# Designing a nanobody against ribosomal protein L30E

Target, ribosomal protein L30E from Oscillospiraceae: MSVSKEKLFGLLTICRKAGRMTMGFDSVKESILTDKAKAVFLASDISAKTEKEVRFFADQKAVPVHCIDATIAEIEFSVGRKAGVIGICDEGFAKKLTELIG

Starting nanobody: QVQLQESGGGLVQAGGSLRLSCAASGRTISNYNMGWYRQAPGKERELVATINFLGNTYYADSVRGRFTIARDNAKNTVYLQMNSLNPEDTAVYYCNALEVPLEDYDVYLYWGQGTQVTVSS

Here is the predicted structure of the unmutated complex.
């Protein structure tokens, strides 16, 4: 695991602790549709079907969607639960996560 | 600012064990993600093990089953127990700490000075 990925995982862990994260397709979809999600992040091993569905809802609400260089298993280390889809419900965290992956 | 000091390195025969310590000062580490990295001559620094503040651990494949990371928040210290050492484990081992202050959301990574581990034969 690179130092870049360690920074990404550390930020995800802190975002979870701050209560500014939703995890899993259903919860993230709800956060998009209720205007809480500021950005969505996808695991590298998410199915194409799930990615398409997430992008469909996110596009309707102009919520950016980003892929991260981390598998569902790697994300589980950071957030304590398997999640292929992560919604970030805080503009500050969303901005910093986007900067880390860009 | 957190400051990190590693100790416990040295020369050990193949098959032997060492325990590394990383003493933190300046801040308590209970809310930090802590880790151990290593760097052999001519190679890039690589992750060995991490333990986050939720207690979840991660190990590189090359050390899984042989190394154990642990934290002792009361002593403000992180340990790396290294068993069944082989010459490929020879490297300088660095402790690190990761902080994300809520004020600016920047990711800060603090490094120790490193401790040498040499595995002979």

The site on the target is largely helical, comprising the stretch from E6 to A18, residues F77 to V79, and G92, F93 and K96. M1, R20 and D90 lie in loops. Numbering is sequential along each chain, including the nanobody.

All structures and effects here are computed, each outcome coming from a comparison of predicted interfaces, and nothing is measured. Each mutant is made from the running best and judged against it. The first running best is the starting nanobody, which the prediction cannot place reliably on the target.

## The binder's CDR loops

F53->W/D104->K/L109->N, spanning CDR2 and CDR3, is expected to be a weaker binder. It enlarges an aromatic ring, reverses a charge and makes a greasy position polar. Neither design has a reliable pose, so contacts offer no explanation.

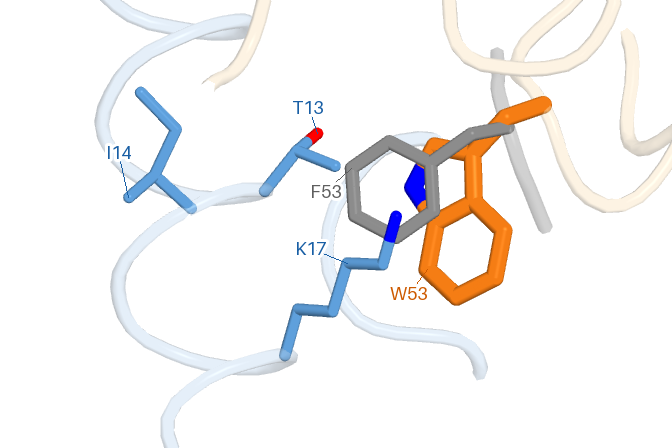
F53->W beside target T13, I14 and K17, with the old side chain gray, the new one orange and target residues blue. In every panel, a dashed line is a polar contact in that particular model; the discussion ignores those that don't recur across predictions.

With N56->I/Y58->I/Y105->R, predicted affinity decreases. Two isoleucines in CDR2 and an arginine in CDR3 still leave the binding mode unresolved.

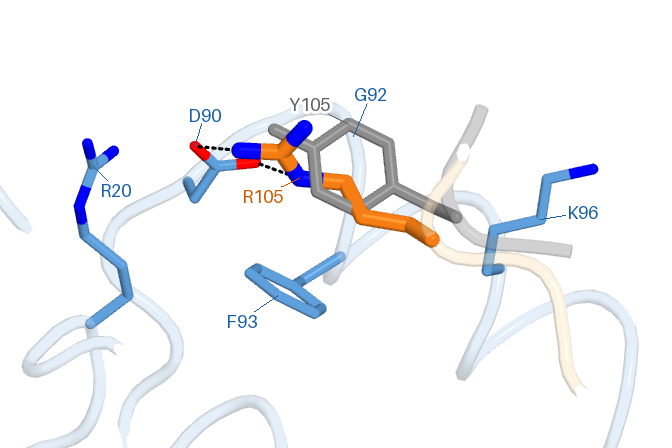
Y105->R with target R20, D90, G92, F93 and K96.

T50->D/N56->D/Y58->H also lowers predicted affinity. This more acidic CDR2 yields no dependable contacts either, and the starting nanobody stays the running best.

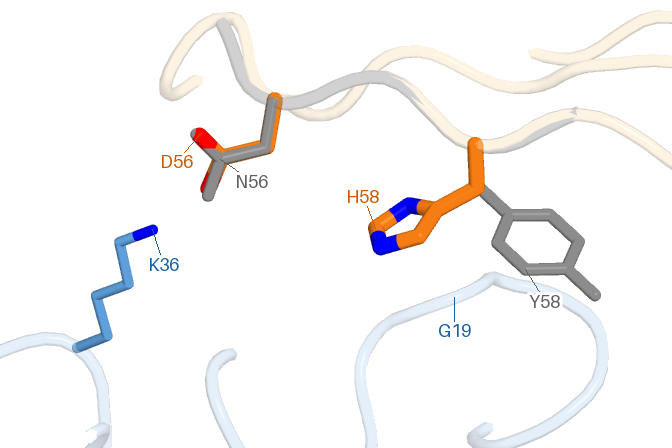
Y58->H/N56->D with target G19 and K36, the old binder laid onto the new pose.

N31->D/Y58->L/Y105->R is expected to be a stronger binder and becomes the running best. A defined pose emerges: D31 in CDR1 forms a salt bridge with target K17, and L58 rests against target M1 and F77. R105 pairs with target D90 and lies over G92 and F93, despite the like charge of R20 nearby. Credit belongs to the set, since Y105->R has already appeared with other partners without producing a pose.

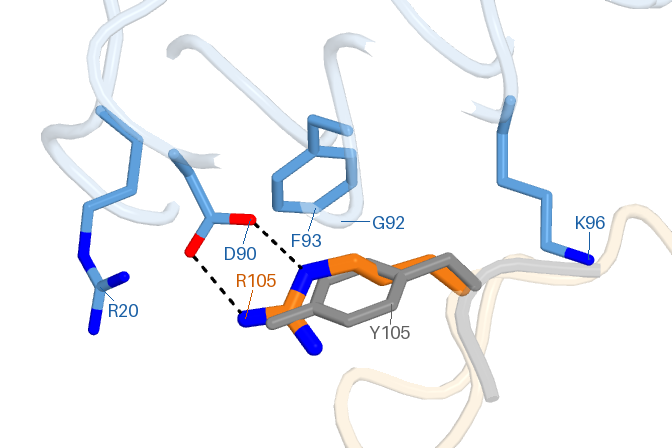
Y105->R among target R20, D90, G92, F93 and K96.

## CDR3 and CDR2 along the target helices

Predicted affinity decreases sharply with L98->F/R105->G/L109->G, and the pose becomes uncertain. In the running best, L98 lies against target E6, K7 and G10, and L109 against K7. The glycines remove that K7 contact and the D90 salt bridge, while phenylalanine may crowd the helix, but the effects cannot be separated.

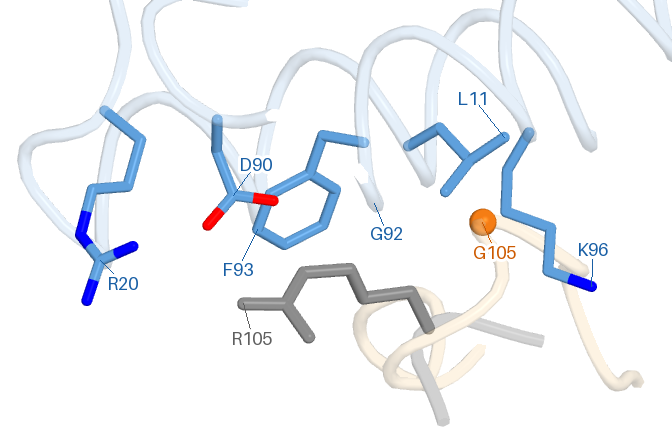
R105->G with target L11, R20, D90, G92, F93 and K96, the mutant laid onto the earlier design's pose.

L58->A/R105->Y/L109->F leaves predicted affinity about the same and is not kept. A58 retains target F77 but loses M1, while F109 adds E6 to its K7 contact. Y105 trades the D90 salt bridge for a hydrogen bond and covers G92, F93 and K96, so a pose is possible without the arginine.

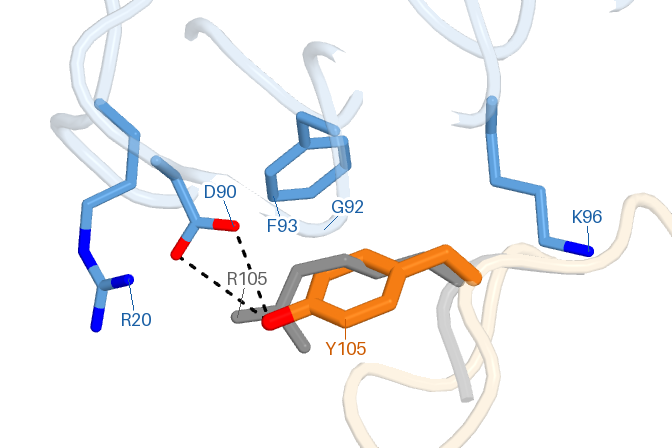
R105->Y with target R20, D90, G92, F93 and K96.

N52->Y/L98->K/R105->M is expected to be a much weaker binder, with no reliable pose. The original N52 touches target T13 and F77 and hydrogen-bonds to the F77 backbone, a setting that may be too tight for tyrosine. K98 would also put a positive charge near target K7, and methionine cannot form the D90 salt bridge.

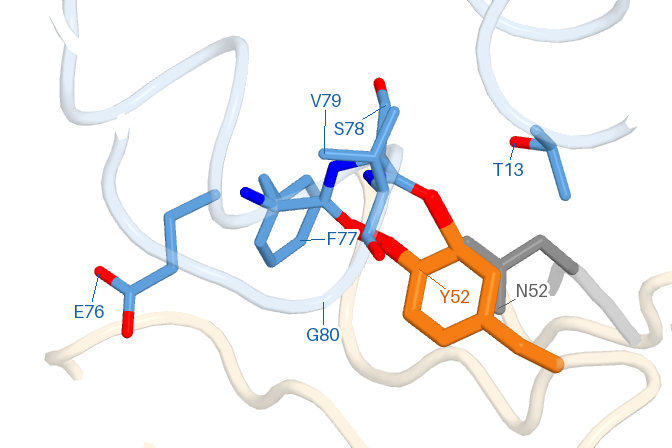
N52->Y with target T13 and E76 through G80.

S30->G/F53->A/V107->I brings a large increase in predicted affinity and is carried forward. The F53 ring had leaned on target T13, I14 and K17. A53 instead makes a backbone hydrogen bond to K17, and the neighboring L54 gains contact with that lysine. I107 keeps target K7 and exchanges L11 for L100, while position 30 has no persistent contact either way. Removing the ring may let CDR2 settle against the helix, though no mutant tests this alone.

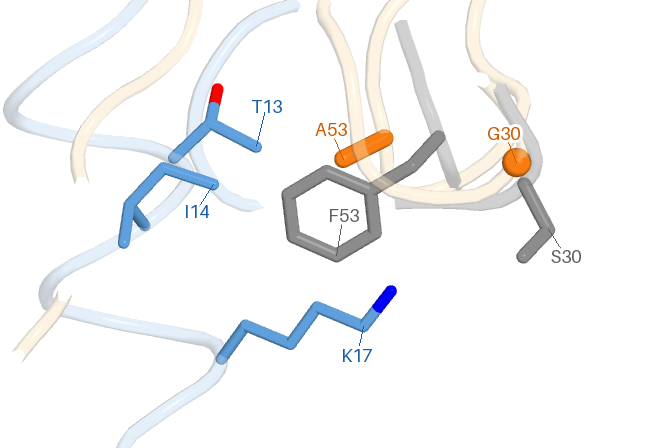
F53->A/S30->G with target T13, I14 and K17.

Predicted affinity is essentially unchanged by L98->T/L109->K, so the running best stands. T98 gives up most of the leucine's packing, while K109 replaces glancing contacts with a salt bridge to target E6. The pose shifts, adding contacts with target K7, R16 and K17 but losing those from framework Y37 to E6 and L47 to M1. Gains and losses appear to cancel.

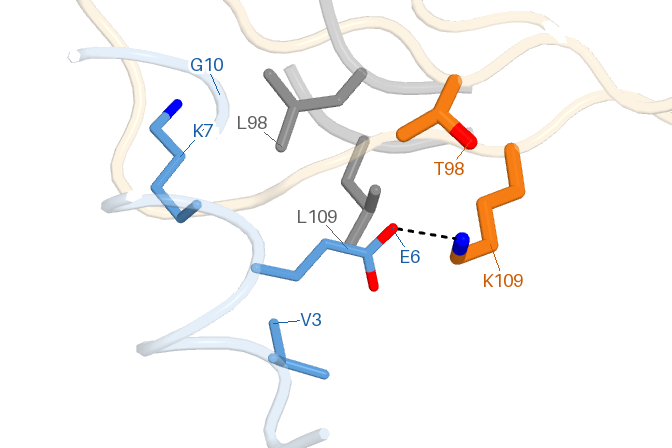
L98->T/L109->K with target V3, E6, K7 and G10.

## The surfaces around target F77 and I14

L58->I is expected to be a weaker binder. Leucine reaches target M1 and F77, whereas isoleucine reaches only F77. Binder T50 also loses F77, and L54 loses K17. The two side chains are equally large, so branching nearer the backbone may disturb how CDR2 sits.

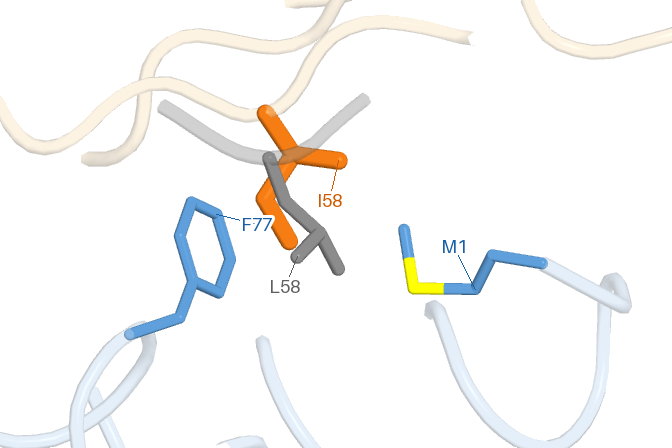
L58->I with target M1 and F77.

For V100->T in CDR3, predicted affinity decreases steeply. Valine nestles against target L11 and I14, and threonine keeps only I14. Because the shape hardly changes, the likely cost is placing a hydroxyl group in a nonpolar patch. A new contact from binder L102 to I14 does not compensate.

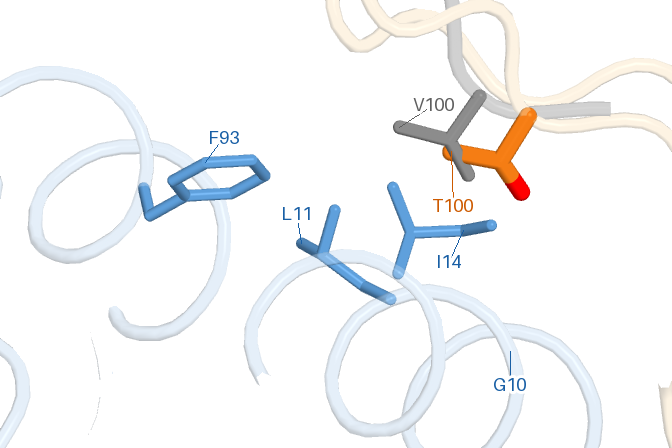
V100->T with target G10, L11, I14 and F93.

Predicted affinity increases with N52->T, which becomes the running best. Threonine still touches target F77 but gives up the backbone hydrogen bond and the T13 contact. Binder N33 now packs against T13, L54 reaches R16, and the G30 backbone bonds to K17, while Y37 and L98 lose some packing. The compact side chain may let its neighbors fit better, outweighing the lost bond.

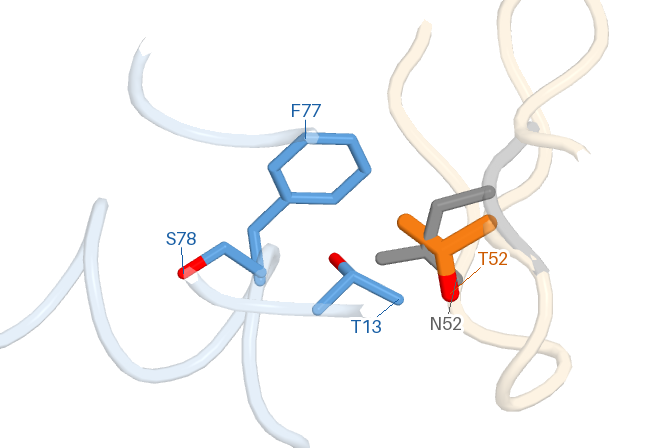
N52->T with target T13, F77 and S78.

## Target K96 and the edges of the site

T57->N/R105->Y/D106->T is expected to be a weaker binder. Y105 again hydrogen-bonds to target D90, but T106 makes no lasting contact where aspartate formed a salt bridge with K96. N57 loses a faint touch on F77. Since Y105 was tolerated in an earlier combination, the missing K96 pairing is a plausible but unproven cause.

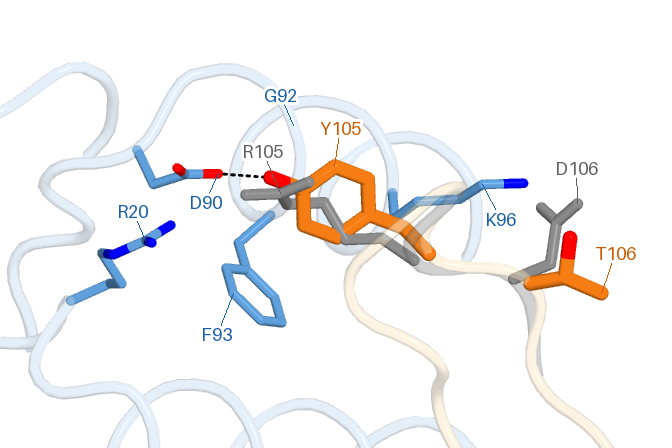
R105->Y/D106->T with target R20, D90, G92, F93 and K96.

N56->G/L109->I raises predicted affinity, and both mutations are kept. I109 packs against target K7, where leucine only grazed V3, E6 and K7. G56 surrenders a hydrogen bond to the F77 backbone and most of its contact there. Glycine may ease the CDR2 turn, or the firmer K7 contact may account for the gain.

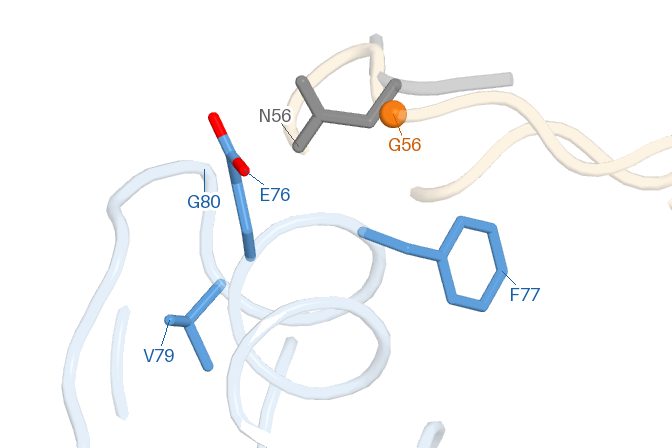
N56->G with target E76, F77, V79 and G80.

## Target T13, K17 and F77

T52->N/A53->S is expected to be a far weaker binder. N52 regains its hydrogen bond to the target F77 backbone, and S53 bonds to K17 where alanine only brushed the helix. However, binder N33 loses its packing on T13, and L102 loses A18. The result agrees with the earlier preference for T52, although serine's share is unknown.

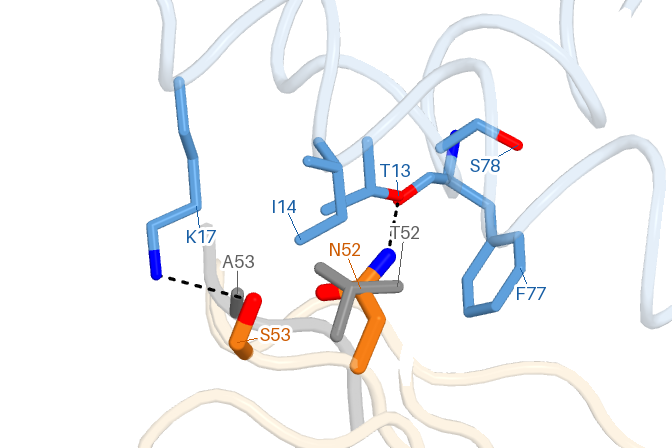
T52->N/A53->S with target T13, I14, K17, F77 and S78.

With A53->D/T57->M/D104->W, predicted affinity decreases greatly and no clear pose remains. All three original residues make only light contact: A53 with target T13, I14 and K17, T57 with F77, and D104 with K96. Each replacement is larger, so crowding is possible, but the contacts do not identify a cause.

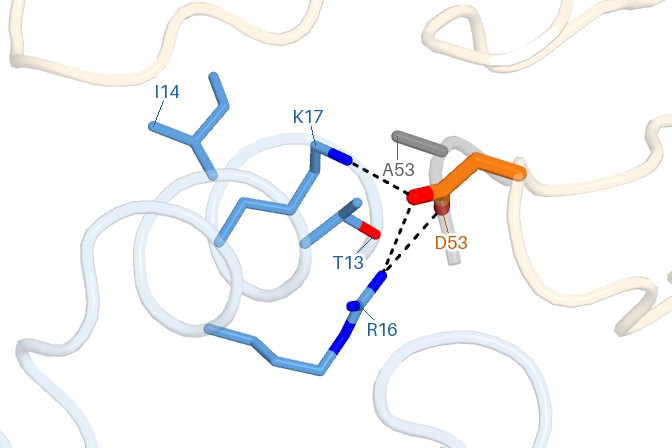
A53->D with target T13, I14, R16 and K17.

L58->F gives a lower predicted affinity. The ring keeps target F77 and adds M1, which leucine no longer reaches in the running best. The contacts therefore do not explain the decrease.

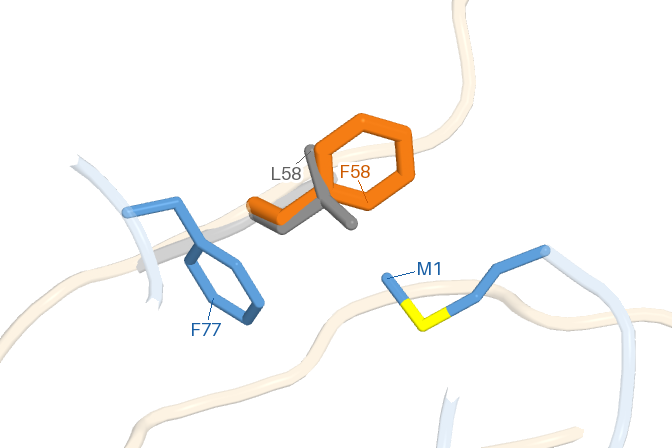
L58->F with target M1 and F77.

N33->H in CDR1 is expected to be a much weaker binder. Asparagine hydrogen-bonds to target T13 and packs against it, while histidine lies against E6, G10 and F77 instead. Binder L98 loses G10 and L102 loses A18, suggesting that the ring both forfeits a useful bond and displaces CDR3.

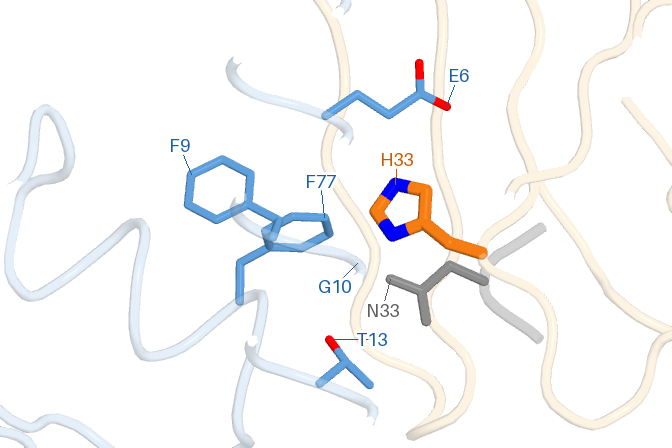
N33->H with target E6, F9, G10, T13 and F77.

## The assembled interface

The overall best carries S30->G/N31->D/N52->T/F53->A/N56->G/Y58->L/Y105->R/V107->I/L109->I. It has a confidently predicted interface and is expected to be a far stronger binder than the starting nanobody.

Final nanobody: QVQLQESGGGLVQAGGSLRLSCAASGRTIGDYNMGWYRQAPGKERELVATITALGGTLYADSVRGRFTIARDNAKNTVYLQMNSLNPEDTAVYYCNALEVPLEDRDIYIYWGQGTQVTVSS

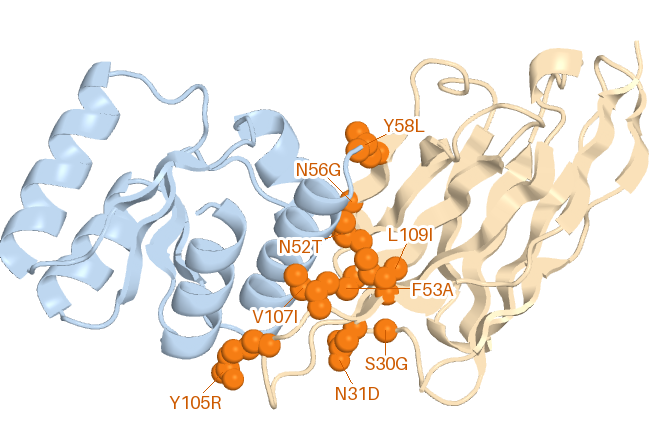
The final complex, with the target pale blue, the binder pale orange and side chains that differ from the start as orange spheres.

## What the target wants

The predictions favor aliphatic CDR3 side chains along the target's first helix: L98 on E6 and G10, V100 on L11 and I14, L102 on A18 and F93, I107 on K7 and L11, and I109 on K7. Position 100 has the clearest need to stay nonpolar, while 98 and 109 tolerate at least one polar combination.

In CDR2, they favor modest side chains around target F77, namely T50, T52 and L58, with small A53 and G56 nearby. Binder L54 spans target T13, R16, K17 and V79. Single mutations support threonine over asparagine at 52, and leucine over isoleucine or phenylalanine at 58.

Polar partners complete the modelled interface. Binder N33 bonds to target T13, and binder Y37 and N96 bond to E6. Salt bridges join binder D31, R105 and D106 to target K17, D90 and K96 respectively, though none is tested alone.

The predictions argue against threonine at 100 and histidine at 33 and, less directly, against enlarging 52 or 53 or removing the charge at 106. They also caution against adding hydrogen bonds for their own sake, since predicted affinity twice increases as CDR2 gives up a bond to the F77 backbone.